Interviewer: How does a binder grip a surface where greasy side chains lie among charged ones? It must bury the former without stranding the latter. Our target is an archaeal HPr domain-containing protein.

Target: MAISVRLCSGRTSFEVTTGIKIDLIKASGKLKAKVATRHILLLNYMGVDVSMYPSGRMLIKAQNEESSLKIAGYLLDELGLAEPPKT

Starting nanobody: QVQLVESGGGLVQAGGSLRLSCAASGNISRIYKMGWYRQTPGSQRELVATIFYLAGRYAGNTNYVDSVKGRFTISGDNAKNTVYLQMSSLKPEDTAVYYCNLKGYRPKSLEDISYWGQGTQVTVSS

Co-folded model of the target and the binder:
């Protein structure tokens, strides 16, 4: 439910906590992963390195907090896990 | 095209409370942040509070300007595309026009798009 973003200590990546559980096996069929296990997907998406976890936690090596949120949103959309805003 | 409508402003005595609402409508996709800003005549708009918005949801990742910490709370209602600013312990210094802001991005792009509401007046009398 709750989403958070923070800069990881000693790294150039941002942690996005989505609260949306992800079936990594199903996700690996939809995303081009560099490494795919039941515990983690490692991928490059839109030129950005991403680590994705079953909990919906993502580590995103984007330039800033805003870009990390955009990348996380696109990944959730690719997986069919995004809820559209009400119109 | 996105429309933002603020409501909930008004006149209140110092120490009182108000709850501002910002309802977003239109073609709302790829939103990552909503927030409240305020402005007095002759000054630039000042950030008040922000909340992150991911995958069609409002988040608990909130930020506040120091002068409102502990007094104001930003929150969202995922079901209504609405963000709120609960203002408590109001001071005359909080008198301003409060504007809702929505930040998004174009599909398959990282460039920002910013939308603004028309503002709602908050007046705090002593």
């Amino acid at each position: 439910m709750a989403i958070s973003v923070r800069l990881c200590s000693g790294r150039t990546s941002f942690e996005v906590t989505t609260g949306i559980k992800i079936d990594l096996i199903k996700a690996s069929g939809k995303l081009k992963a560099k490494v795919a296990t039941r515990h983690i997907l490692l991928l490059n998406y839109m030129g950005v390195d991403v680590s994705m976890y079953p909990s919906g936690r993502m580590l995103i090596k984007a330039q800033n907090e805003e870009s990390s949120l955009k990348i996380a949103g696109y990944l959730l959309d690719e997986l069919g896990l995004a809820e559209p805003p009400k119109t | 095209q996105v429309q933002l409508v603020e409501s909930g402003g008004g006149l209140v005595q110092a120490g009182g409370s108000l709850r501002l609402s910002c309802a977003a409508s239109g073609n709302i996709s790829r939103i990552y942040k909503m927030g409240w800003y305020r402005q007095t005549p002759g000054s630039q708009r000042e950030l008040v509070a922000t909340i992150f918005y991911l995958a069609g949801r409002y988040a608990g990742n909130t930020n506040y300007v120091d002068s409102v910490k502990g007094r104001f709370t930003i929150s969202g209602d995922n079901a209504k595309n609405t963000v709120y600013l609960q203002m408590s312990s109001l001071k005359p210094e909080d008198t301003a026009v409060y504007y809702c802001n929505l930040k998004g991005y174009r599909p398959k792009s990282l460039e920002d798009i910013s939308y603004w509401g028309q503002g709602t007046q908050v007046t705090v009398s002593s």

Designer: Every structure and change in binding I describe is computed rather than measured. Each candidate is compared with the template, the best design so far, and all edits are in the binder.

Interviewer: What about glycine in place of Ala55 in CDR2, with proline in place of Leu110 in CDR3?

Designer: Computed binding goes down, and no reliable pose emerges. Ala55 touched target Ala82, while Leu110's backbone hydrogen-bonded to target Lys70. Either edit could disturb its loop's shape.

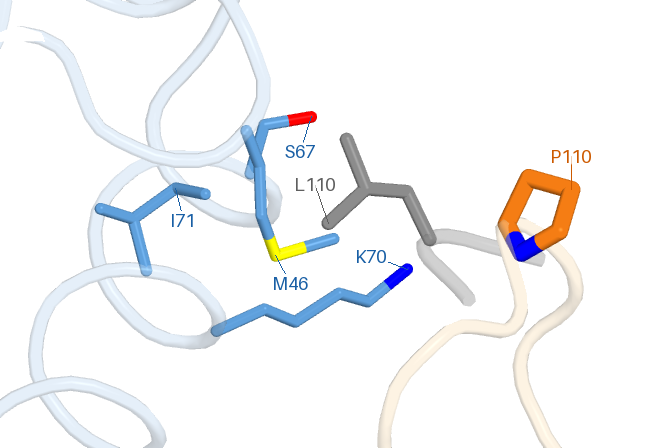
Proline (orange) in place of Leu110 (gray), overlaid on the template's pose, with target Met46 and Lys70 (blue). Throughout, dashed lines are the polar contacts of just the one model drawn; the text follows the consensus of the predictions, so the two can differ.

Interviewer: Histidine in place of Ile28 in CDR1, and tyrosine in place of Arg57 in CDR2?

Designer: The pair is predicted to be harmless but no improvement, so the template stays. Histidine reaches the backbone of target Lys86, perhaps offsetting the lost salt bridge to target Glu83.

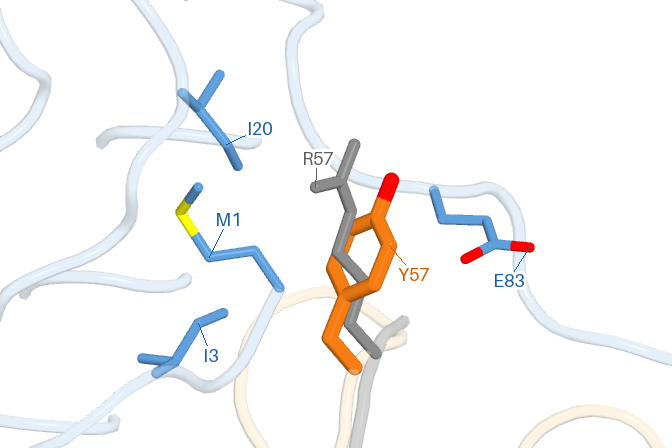
Tyrosine in place of Arg57, with target Ile3 and Glu83.

Interviewer: Valine in place of Ile31 in CDR1, and tryptophan in place of Tyr105 in CDR3?

Designer: Computed binding goes up, making this the template. The larger ring still covers target Lys70 and Tyr74 and adds Gly73, whose lack of a side chain leaves room on the helix. Position 31 makes no lasting contact either way, though the edits' effects cannot be separated.

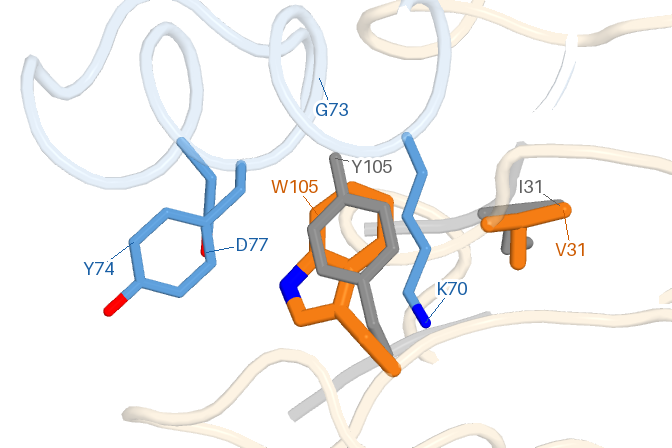
Tryptophan in place of Tyr105 and valine in place of Ile31, the old binder overlaid on the new pose, with target Gly73 and Tyr74.

Interviewer: Serine in place of Arg57, and valine in place of Leu110?

Designer: Together they are expected to hurt. Serine only grazes target Met1 and Ile3, where this template's arginine rests, and valine loses target Tyr45 and Lys70. Both may simply be too short.

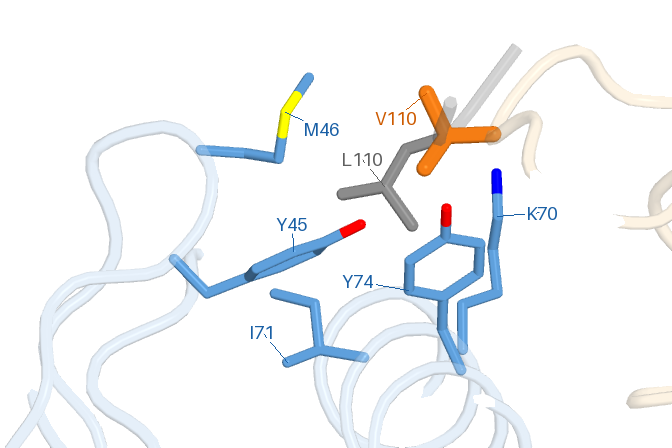
Valine in place of Leu110, with target Tyr45, Met46, Lys70 and Tyr74.

Interviewer: Lysine in place of Arg57, and arginine in place of Tyr58?

Designer: This pair is predicted to be helpful and joins the template. Lysine keeps target Ile3 and the new arginine merely brushes it, which explains little. The gain may come from new hydrogen bonds elsewhere: binder Asn61 to target Glu65, and binder Trp105 to target Asp77.

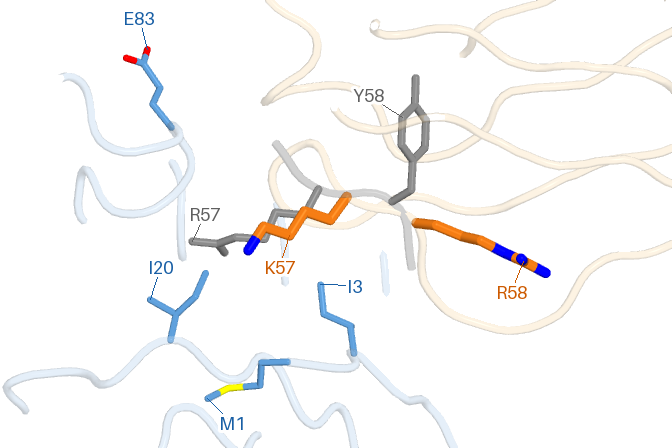
Lysine in place of Arg57 and arginine in place of Tyr58, with target Met1 and Ile3.

Interviewer: Serine in place of Arg30 in CDR1, and arginine in place of Phe52 in CDR2?

Designer: Computed binding goes down sharply, leaving no trustworthy pose. Arg30 formed a salt bridge with target Asp77, and Phe52 lay against target Glu65, Glu66 and Leu69. Removing a charge pair and putting charge beside a leucine could both be costly.

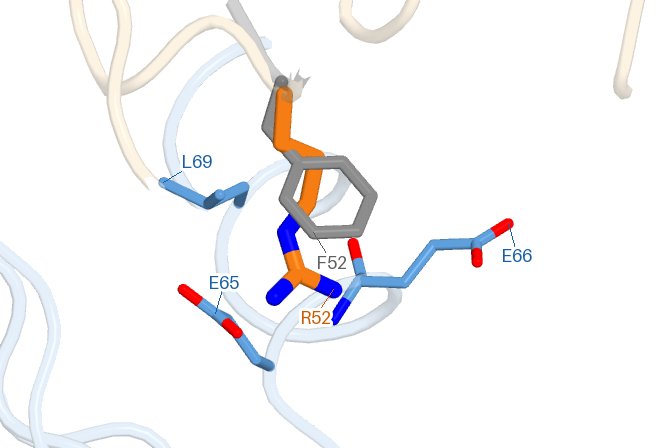
Arginine in place of Phe52, overlaid on the template's pose, with target Glu65, Glu66 and Leu69.

Interviewer: Glutamate in place of Tyr32 in CDR1, and tyrosine in place of Trp105?

Designer: That is predicted to be harmful. Glutamate gains a salt bridge to target Lys70 but loses target Glu66. Position 105 keeps only target Tyr74, and the pose shifts. One new charge pair apparently cannot repay those losses.

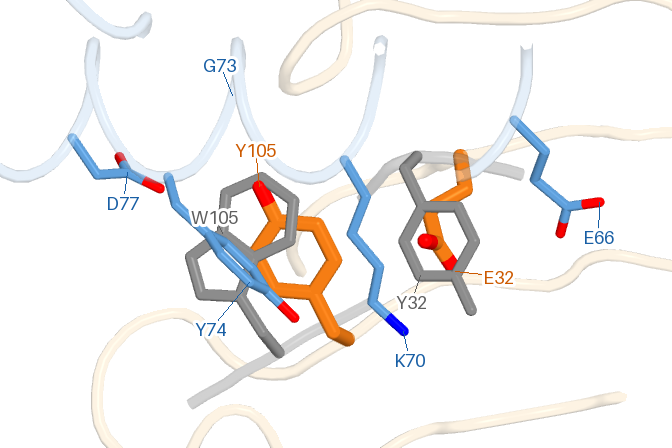
Glutamate in place of Tyr32 and tyrosine in place of Trp105, with target Glu66, Lys70 and Tyr74.

Interviewer: Isoleucine in place of Phe52, and valine in place of Leu54?

Designer: Computed binding goes down. Position 52 loses target Glu65, and position 54 trades target Thr18, Ala72 and Leu76 for Leu69 as the binder shifts. These smaller side chains probably fill the surface less well.

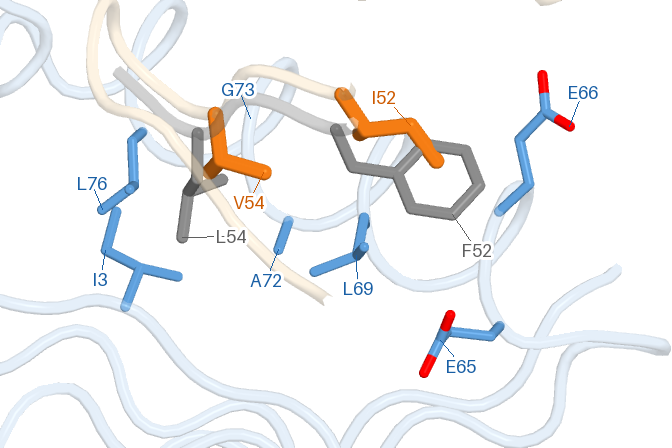
Isoleucine in place of Phe52 and valine in place of Leu54, with target Glu65, Leu69 and Leu76.

Interviewer: Tyrosine in place of Leu110, alone?

Designer: It is expected to help, and it enters the template. Leucine touched target Tyr45, Met46, Lys70 and Tyr74. Tyrosine keeps only Tyr74 of these, but reaches target Asp77 and hydrogen-bonds to target Glu78. A ring with a polar edge plausibly suits this aromatic, acidic stretch of helix.

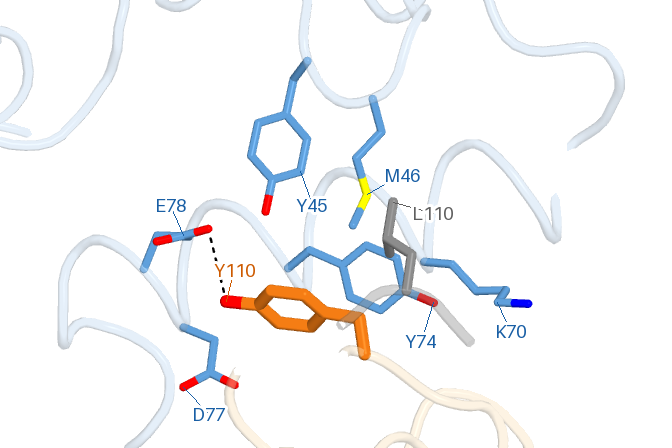
Tyrosine in place of Leu110, with target Tyr74, Asp77 and Glu78.

Interviewer: Asparagine in place of Lys33 in CDR1, and methionine in place of Ala59 in CDR2?

Designer: Computed binding drops steeply. Methionine adds contact with target Met1 and Ala2, but asparagine loses lysine's salt bridge to target Glu66, and binder Leu54 leaves target Ile3. Lost charge or crowding could be responsible.

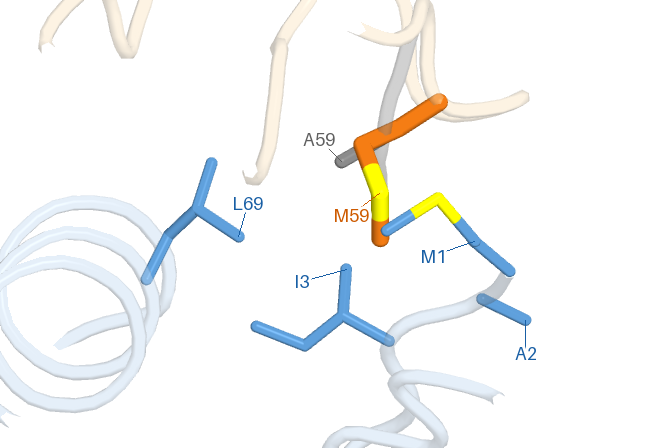
Methionine in place of Ala59, with target Met1, Ala2, Ile3 and Leu69.

Interviewer: Glutamine in place of Asp112 in CDR3?

Designer: This single edit is predicted to be very harmful. The salt bridge to target Lys70 disappears, the pose shifts, and neutral glutamine settles against target Ala82. The charge pair probably helps anchor the binder.

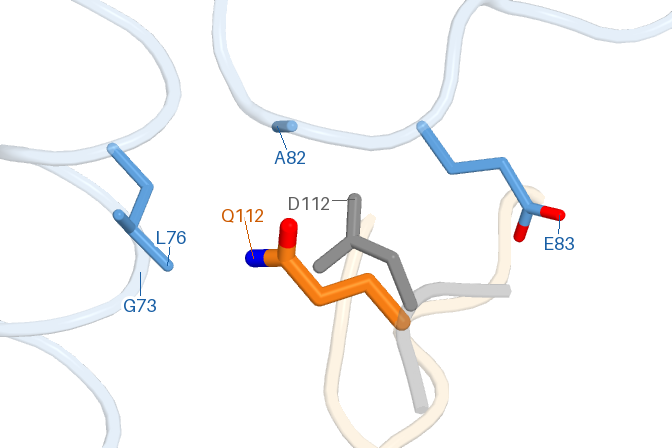
Glutamine in place of Asp112, the old binder overlaid on the new pose, with target Ala82 and Glu83.

Interviewer: Tryptophan in place of Ala59, and isoleucine in place of Trp105?

Designer: They are expected to hurt badly, and the pose becomes uncertain. Tryptophan may not fit where alanine met target Ile3 and Leu69, while isoleucine's side chain cannot supply Trp105's hydrogen bond to target Asp77.

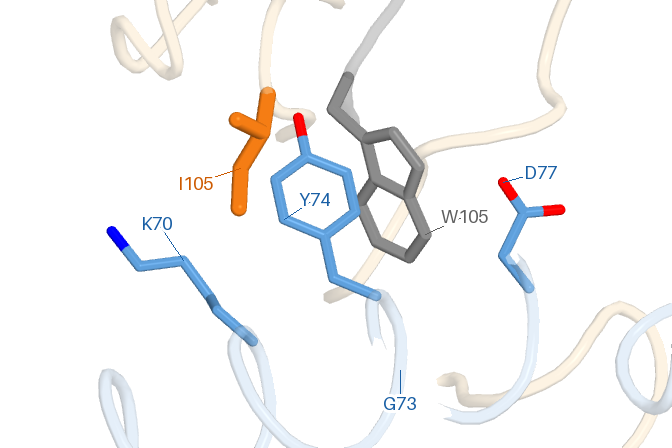
Isoleucine in place of Trp105, with target Gly73, Tyr74 and Asp77.

Interviewer: Isoleucine in place of Tyr110?

Designer: Computed binding goes down. Isoleucine recovers leucine's old contacts and gives up target Asp77 and Glu78. It touches more residues than tyrosine, so the kind of contact seems to matter more than the number.

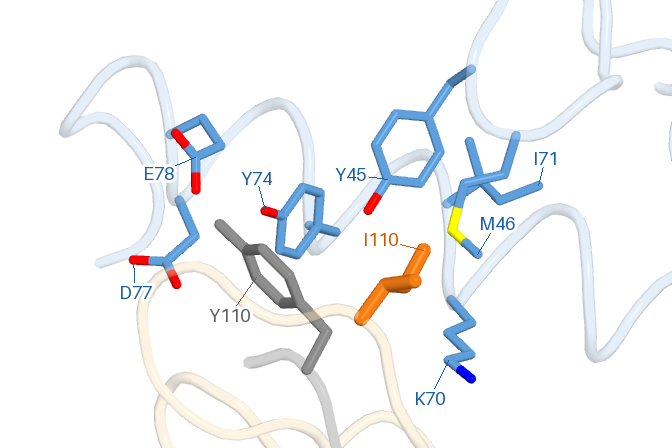
Isoleucine in place of Tyr110, with target Met46, Tyr74 and Glu78.

Interviewer: Tyrosine in place of Ala55, and arginine in place of Asp112?

Designer: The combination is predicted to be severely harmful. The binder adopts a different pose, with arginine pairing with target Asp77 where aspartate had paired with target Lys70. Tyrosine loses alanine's contact with target Ala82. Charge reversal is a likely cause, though bulk may contribute.

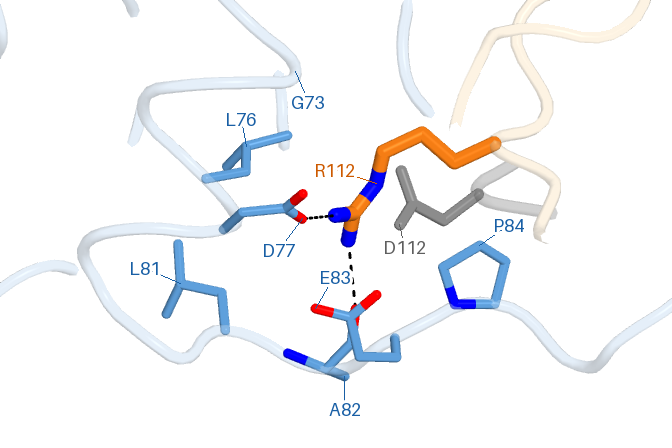
Arginine in place of Asp112, the old binder overlaid on the new pose, with target Leu76, Asp77 and Ala82.

Interviewer: Glutamine in place of Asn27 in CDR1, and histidine in place of Tyr110?

Designer: Computed binding holds about level, and the template stays. Hydrogen bonds to target Glu83, Glu78 and Asp77 vanish, while histidine rests on target Met46 and Tyr74. This suggests that a ring at 110 matters more than tyrosine's hydrogen bond.

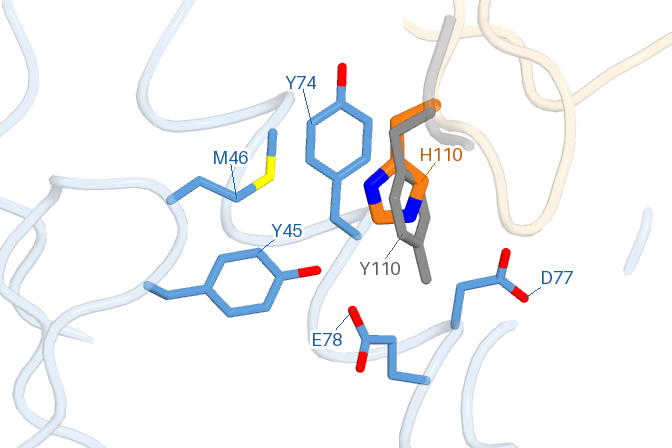
Histidine in place of Tyr110, with target Met46, Tyr74 and Glu78.

Interviewer: Tryptophan in place of Phe52?

Designer: It is expected to hurt. Both rings touch target Glu65, Glu66 and Leu69, so those contacts don't explain it. Extra bulk may unsettle other residues: binder Lys33 loses packing against target Glu66, and binder Asn27 and Ser29 release target Glu83.

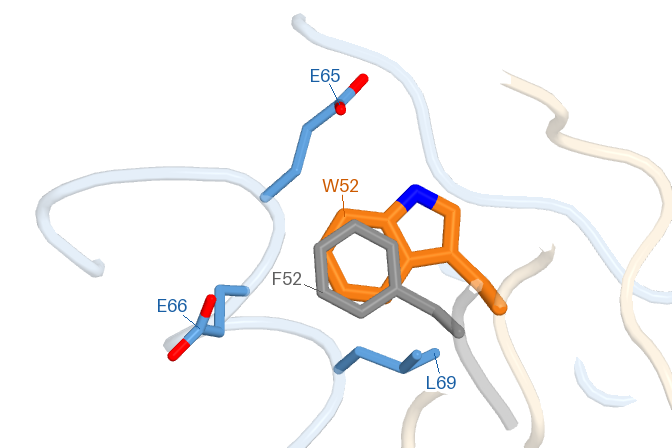
Tryptophan in place of Phe52, with target Glu65, Glu66 and Leu69.

Interviewer: Arginine in place of Leu54?

Designer: Computed binding goes far down, with no dependable pose. Leucine nestled among target Ile3, Thr18, Leu69, Ala72 and Leu76, a mostly hydrophobic pocket that probably cannot accommodate a long, charged side chain.

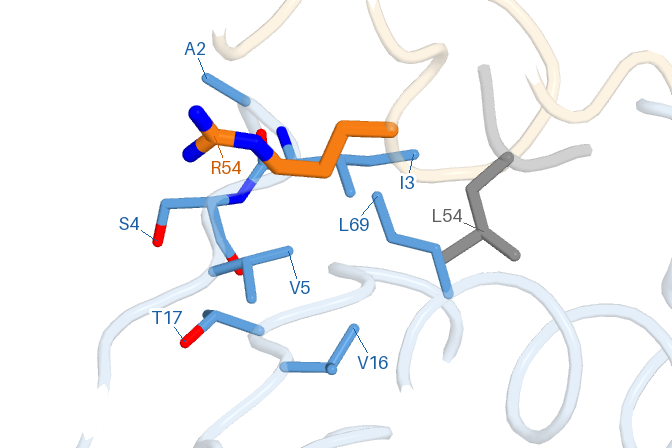
Arginine in place of Leu54, overlaid on the template's pose, with target Ile3, Val5, Val16 and Leu69.

Interviewer: Which design comes out best overall?

Designer: The one carrying Val31, Lys57, Arg58, Trp105 and Tyr110. Its computed binding is far above the starting design's, and its interface is confidently predicted.

Final design: QVQLVESGGGLVQAGGSLRLSCAASGNISRVYKMGWYRQTPGSQRELVATIFYLAGKRAGNTNYVDSVKGRFTISGDNAKNTVYLQMSSLKPEDTAVYYCNLKGWRPKSYEDISYWGQGTQVTVSS

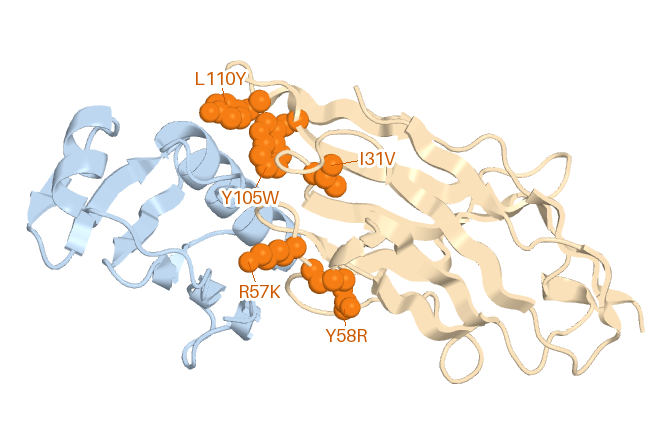
The final complex, target pale blue and binder pale orange, with changed side chains as orange spheres.

Interviewer: So what does this target want from a binder?

Designer: The predictions favor a closely fitted hydrophobic center, with binder Leu54 in the pocket and Phe52 against target Leu69. In CDR3 they favor rings beside target Tyr74: tryptophan at 105, and tyrosine or perhaps histidine at 110.

Around these, they favor complementary charges. The clearest is binder Asp112 facing target Lys70. Binder Arg30 and Lys33, facing target Asp77 and Glu66, also look worth keeping, as do the small alanines at 55 and 59, though that evidence comes from paired edits. The predictions argue against arginine in the pocket, resizing Phe52, an aliphatic side chain at 110, and removing the negative charge at 112.